# Fitting a minibinder to a helix-turn-helix protein

The surface this binder covers spans helices, strands and loops, with a hydrophobic patch bordered by charged side chains, many of them arginines. It belongs to a helix-turn-helix domain-containing protein from Actinomycetes.

Target sequence: MSTTPTDVDLLDVDQAAKRLGTKPRFVRRLISERRIRFYRVGKFVRFHPDDLSAYIRQGQVDPIRPVARHQRGTTIYV

Starting binder, 71 residues: SMYLAAVKARALAYIDRIWEIEPKGGKKNRGEIKSADELQSFLIVNVQDIEQAQSEEEAEAILERVRAILQ

The two are predicted to dock like this:
């Protein structure tokens, strides 16, 4: 399932925090540290959902793949 | 200039103070600012404006806007 790019609404700080599963203070820290892109719309700060998704992906920690059952020490990923 | 940098540093210090004072009291009426979204946006925008300011007049205007929140 994919979203239509032309129907994307920008998010405010509280909505961005909810999307990240964090607190607004954490989002404000990301902004101050220049760790996330944001937009000025008039006097308001807004976020594009794709940029929030990109931030989430940067923090991805993949599970350790099980070592395939072989006698030898070379790791084989499945 | 050193003066421009000092004005920017002072404005940023006021912004940091507001974050510490208002995190749970964001309902306080600051004249035109009525919501947490507006206050958060105002502070974030003013940090950006401070970083982009190239004249002392511009930086001083930012300082005065931010200082007014604490008064």
């Amino acid at each position: 399932m994919s979203t239509t790019p032309t129907d994307v609404d920008l998010l405010d700080v509280d909505q961005a925090a909810k999307r990240l599963g964090t607190k607004p203070r954490f989002v404000r820290r990301l902004i101050s540290e220049r760790r996330i892109r944001f937009y000025r719309v008039g006097k308001f700060v807004r976020f594009h959902p794709d940029d929030l998704s990109a931030y989430i992906r940067q923090g991805q920690v993949d599970p350790i793949r099980p070592v395939a059952r072989h006698q030898r020490g070379t790791t084989i990923y499945v | 200039s050193m003066y421009l940098a000092a004005v920017k540093a002072r404005a940023l210090a006021y912004i940091d103070r507001i974050w510490e004072i208002e995190p749970k009291g964001g309902k306080k009426n600051r004249g035109e600012i009525k919501s947490a979204d507006e206050l958060q946006s105002f502070l974030i925008v003013n940090v950006q404006d401070i970083e982009q300011a190239q004249s002392e007049e511009e930086a001083e205007a930012i300082l005065e806007r931010v200082r007014a929140i604490l008064q």

Nothing here is measured in a lab: structures and outcomes alike are computed. The starting binder meets the target mostly through helix 2. Each trial edits the parent, meaning the best design so far, and is compared with it.

## Helix 2 and the hydrophobic patch

Problem 1: What is the verdict on D37L/I44S: tighter, looser or the same predicted binding?

Solution: Much looser. In the parent, binder D37 forms a salt bridge with target R46, while binder I44 rests against target I31, F38 and V45. The variant has no reliable pose. Leucine removes a charge and serine gives up hydrophobic bulk, so either could be responsible.

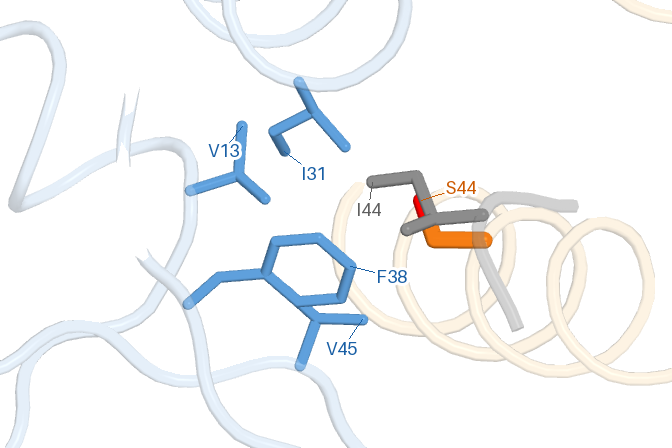
I44S overlaid on the parent's pose, with the old side chain gray, the new one orange, and target V13, I31, F38 and V45 blue. Here and below, any dashes link polar atoms that lie close in one sampled model; a bond that most other predictions lack is treated as absent in the text.

Problem 2: How would V47R change the interaction with the target?

Solution: It is predicted to weaken it. Binder V47 has no consistent target contact, and the arginine variant cannot be placed with confidence, so the contacts leave this loss unexplained.

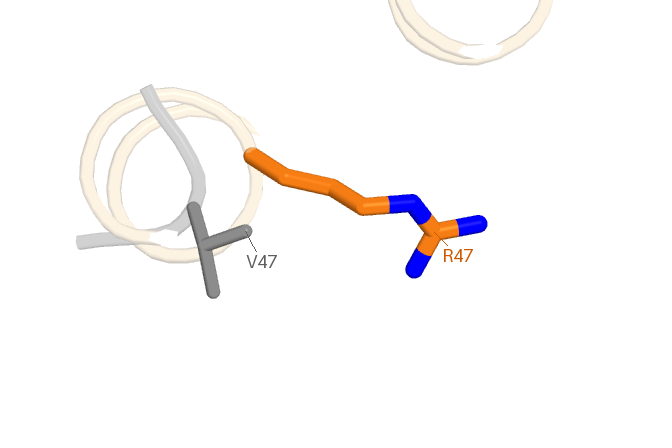
V47R, with no target residue near enough to draw.

## Around target R28 and the strands

Problem 3: Does predicted binding survive W19F intact?

Solution: Yes, about intact, and the parent keeps W19. Tryptophan and phenylalanine both lie against target R28 from helix 1, suggesting that the smaller ring suffices. Elsewhere, binder I44 gains contact with target R28, while binder E51 loses its salt bridge to target R34.

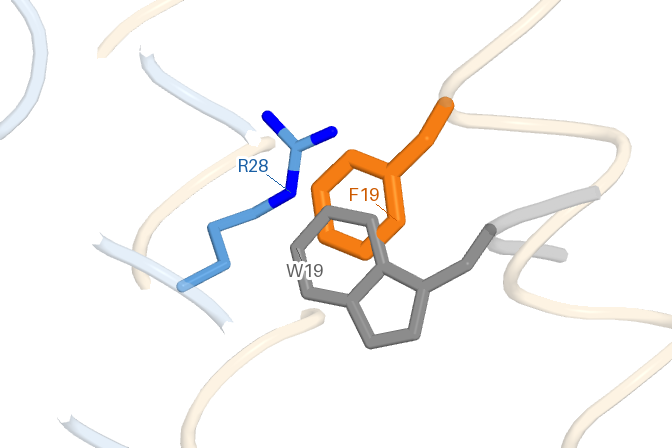
W19F beside target R28.

Problem 4: Is binding with Q40F expected to be tighter, looser or the same?

Solution: Looser. Binder Q40 touches target V13 and hydrogen-bonds to target R28. Phenylalanine cannot make that bond and may be too bulky here, though there is no dependable pose to check.

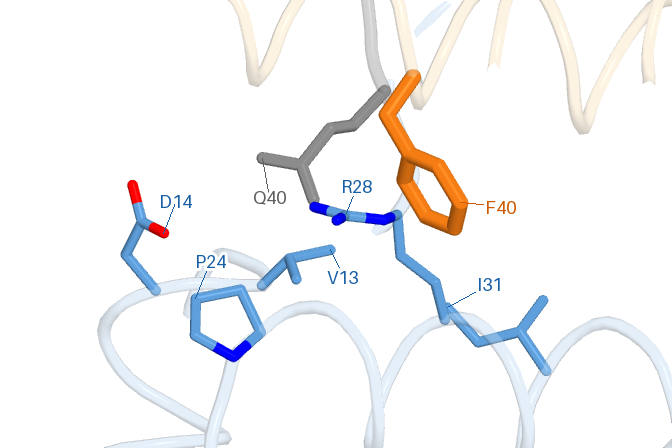
Q40F among target V13, D14, P24, R28 and I31.

Problem 5: What would E38I/V45D do to the interaction?

Solution: The prediction is that it weakens. In the parent, binder E38 grazes target F44 and binder V45 leans on target R40. Aspartate might seem a natural partner for that arginine, but no convincing pose emerges. Lost nonpolar contact is one possible cause, although neither edit is tested alone.

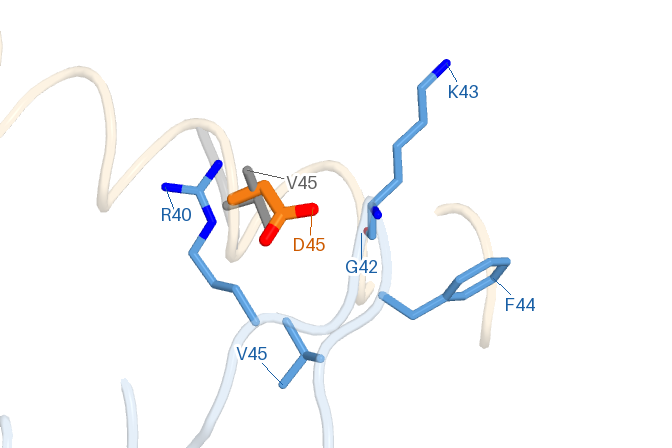
V45D overlaid on the parent's pose, near target R40, K43, F44 and V45.

Problem 6: Does modelled binding hold up under P23D?

Solution: Yes, and it improves greatly, so P23D joins the parent. Binder P23 has no lasting target contact, whereas D23 forms a salt bridge with target R28. This plausibly gives helix 1 a charged anchor on the arginine that binder W19 already touches. Binder D37 also gains contact with target D12.

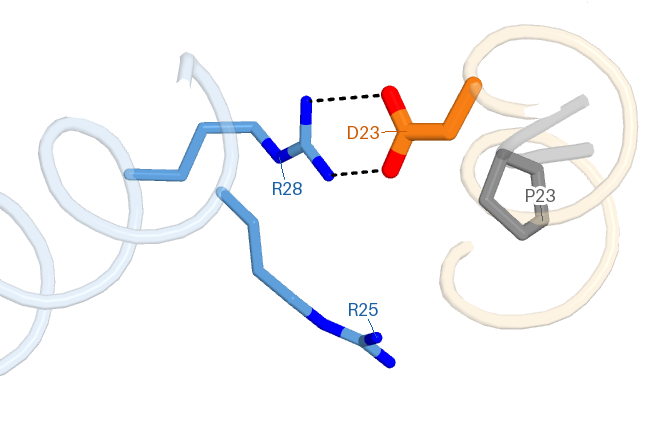
P23D with target R25 and R28.

## Along the face of helix 2

Problem 7: On this new parent, does V47R make predicted binding tighter, looser or the same?

Solution: Much looser. Binder V47 still has no regular partner on the target, and the variant again lacks a trustworthy pose. The contacts offer no reason why.

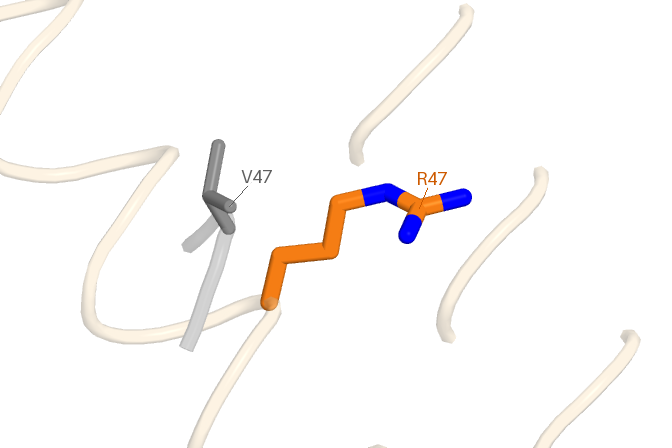
V47R, with no target residue within drawing range.

Problem 8: How would I44F/V45N affect the interaction?

Solution: It is expected to weaken it sharply. Binder I44 nestles against target I31 and V45, and binder V45 against target R40; the variant's placement is uncertain. A rigid ring may crowd the patch, or asparagine may be too polar to replace valine, but the trial cannot separate these effects.

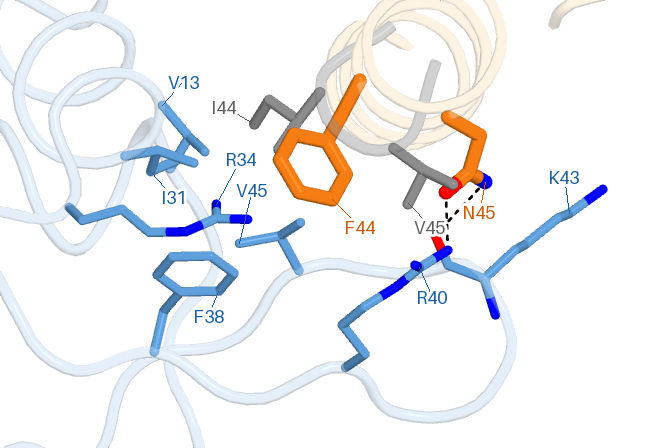
I44F/V45N near target V13, I31, F38, R40 and V45.

Problem 9: Does computed binding come through D37W intact?

Solution: No, it weakens greatly. Binder D37 sits against target D12 and F44 and pairs with target R46. Tryptophan would remove the like-charge repulsion with D12, yet it yields no reliable pose. The lost salt bridge and added bulk probably outweigh that relief.

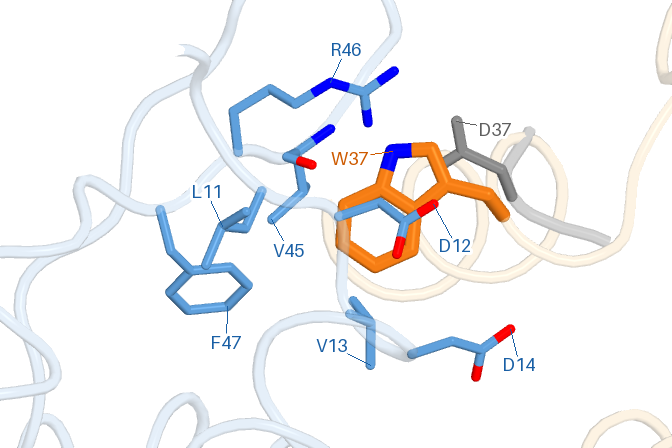
D37W overlaid on the parent's pose, near target D12, V13, D14, V45 and R46.

Problem 10: What is the call on Q40N: tighter, looser or the same?

Solution: Tighter, by prediction, and Q40N is carried forward. In this parent, binder Q40 touches target V13 and hydrogen-bonds to target D14. N40 keeps the V13 contact without the bond, so the contacts alone do not explain the gain. Together with Q40F, it suggests that a compact side chain fits better.

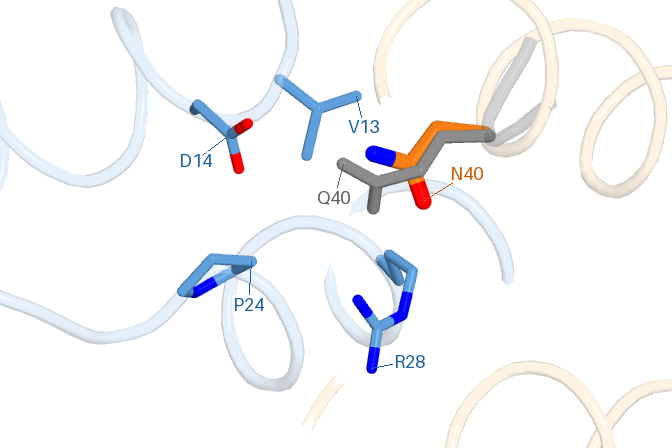
Q40N among target V13, D14, P24 and R28.

## The edges of the patch

Problem 11: How would Q48V change the interaction?

Solution: Little change is predicted, and the parent keeps Q48. Binder Q48 rests on target F38, while valine only brushes target R34 and F38. Binder I44 picks up contact with that same phenylalanine, which may compensate.

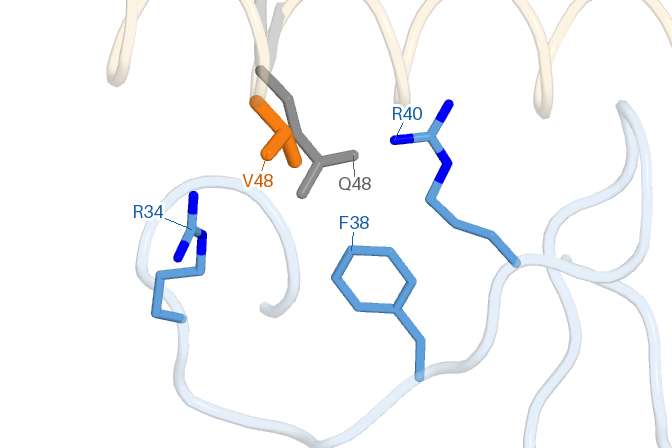
Q48V beside target R34, F38 and R40.

Problem 12: Does predicted binding survive E38F intact?

Solution: No, it weakens. Binder E38 lightly touches target K43 and F44, and the new ring only skims F44. Losing a negative charge near the lysine may be the cost, even though binder D49 gains a salt bridge with target R40.

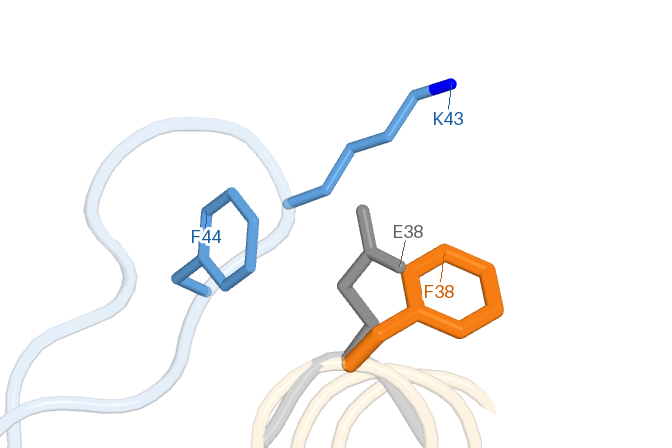
E38F beside target K43 and F44.

Problem 13: What is the verdict on K28L/V47R: tighter, looser or the same modelled binding?

Solution: Tighter, and both edits enter the parent. Binder position 28, in a loop, makes no consistent target contact as lysine or leucine. Binder R47 reaches target S32, a contact valine lacks. Meanwhile, binder I44 gains contact with target F38 as binder Q48 loses it, and binder D49 pairs with target R40.

V47R alone fares worse on earlier parents, so its effect seems to depend on context. K28L, the inherited Q40N or both could make the difference, and neither new edit can take sole credit.

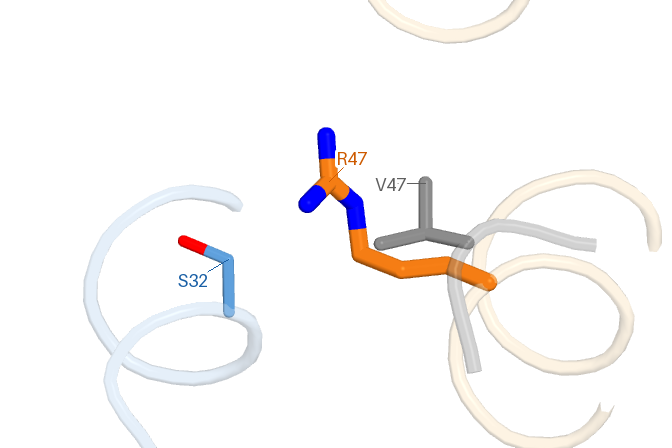
V47R beside target S32.

## Against the target's strands

Problem 14: What would V45P do to the interaction?

Solution: It is predicted to weaken it. Proline keeps the binder valine's contact with target R40 and adds target V45. However, binder D37 and E38 lose their packing against target F44, as does binder S41 against target V45. Proline lacks the backbone NH that a helix uses for hydrogen bonding, so it may distort helix 2.

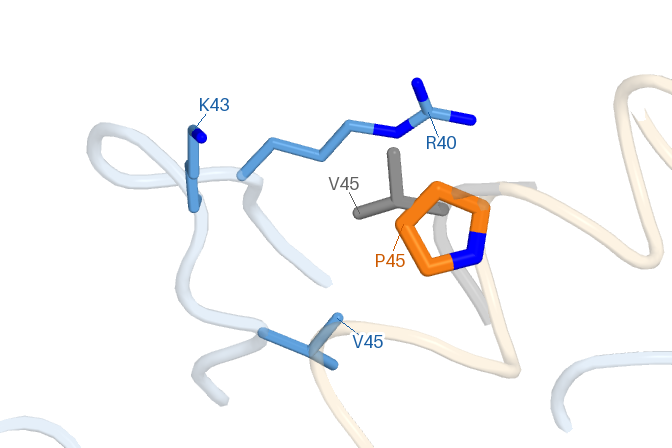
V45P near target R40, K43 and V45.

Problem 15: Does modelled binding hold up under D37E?

Solution: No, it weakens greatly. Like aspartate, binder E37 touches target D12 and F44 and forms a salt bridge with target R46. Elsewhere, binder N40 loses target V13, while binder D23 gains a salt bridge to target R25. The extra methylene may nudge the helix aside, though these changes hardly account for so large a drop.

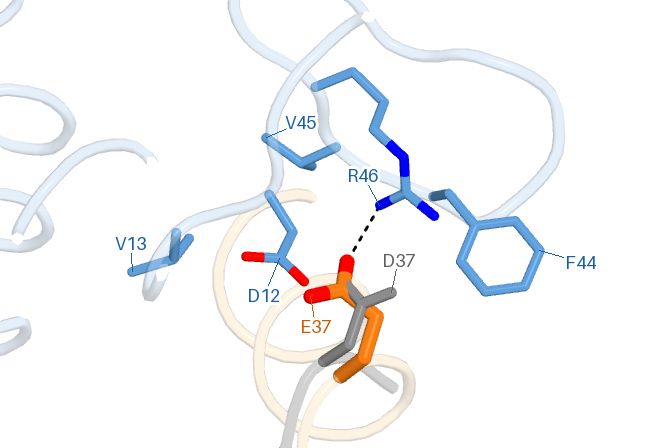
D37E among target D12, V13, F44, V45 and R46.

Problem 16: Is binding with D37L expected to be tighter, looser or the same?

Solution: Much looser. Leucine has a branched shape like binder D37 but cannot form its salt bridge with target R46, and no dependable pose results. Alongside D37W and D37E, this suggests that the site selects for both charge and length.

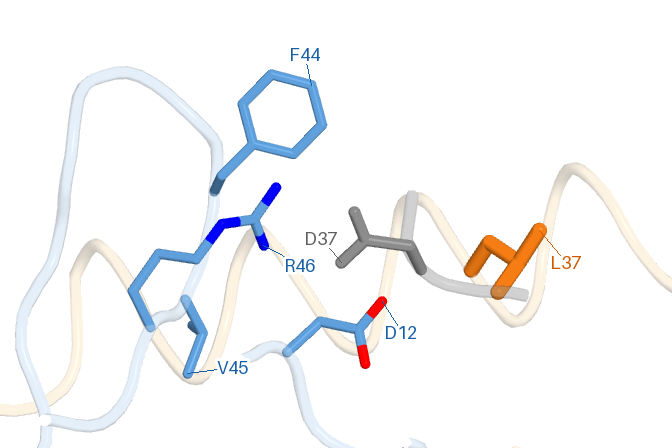
D37L overlaid on the parent's pose, near target D12, F44, V45 and R46.

## The whole interface

The best design in the series carries P23D/K28L/Q40N/V47R and is predicted to bind far better than the start, with a confidently modelled interface.

Final binder: SMYLAAVKARALAYIDRIWEIEDKGGKLNRGEIKSADELNSFLIVNRQDIEQAQSEEEAEAILERVRAILQ

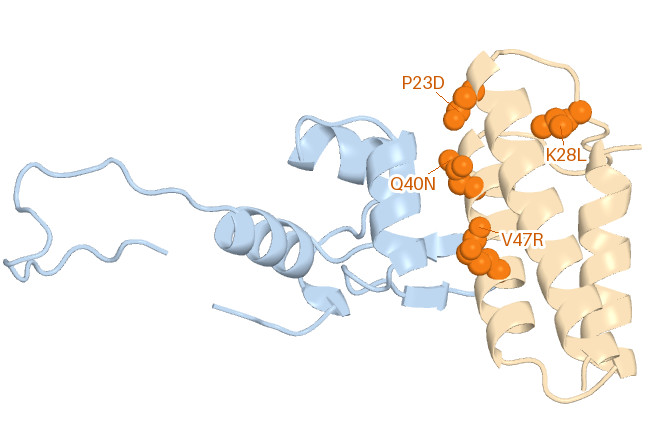
The final complex, with the target pale blue, the binder pale orange and side chains that differ from the start as orange spheres.

The predictions favor a binder that meets this target's arginines with well-placed acids. The clearest cases are binder D23 against target R28 and binder D37 against target R46, where even glutamate falls far short. Binder D49 and E51 pair with target R40 and R34, though no trial edits them, and binder E38 pairs with target K43.

Among those charges, the favored design sets aliphatic binder I44 on target I31, F38 and V45, and binder V45 on target R40; the evidence for I44 comes only from paired edits. Small polar residues sit nearby: binder N40 touches target V13, and the untested binder S41 hydrogen-bonds to the backbone of target V45. Binder position 19 accepts either aromatic tried, position 48 tolerates valine, and R47 is favored only in the design that also has L28 and N40.

The predictions argue against replacing binder D37, putting phenylalanine at binder position 38 or 40, or introducing proline at 45. Polar residues at binder positions 44 and 45 also deserve caution, as does a ring at 44, since every pair of edits containing one fares worse.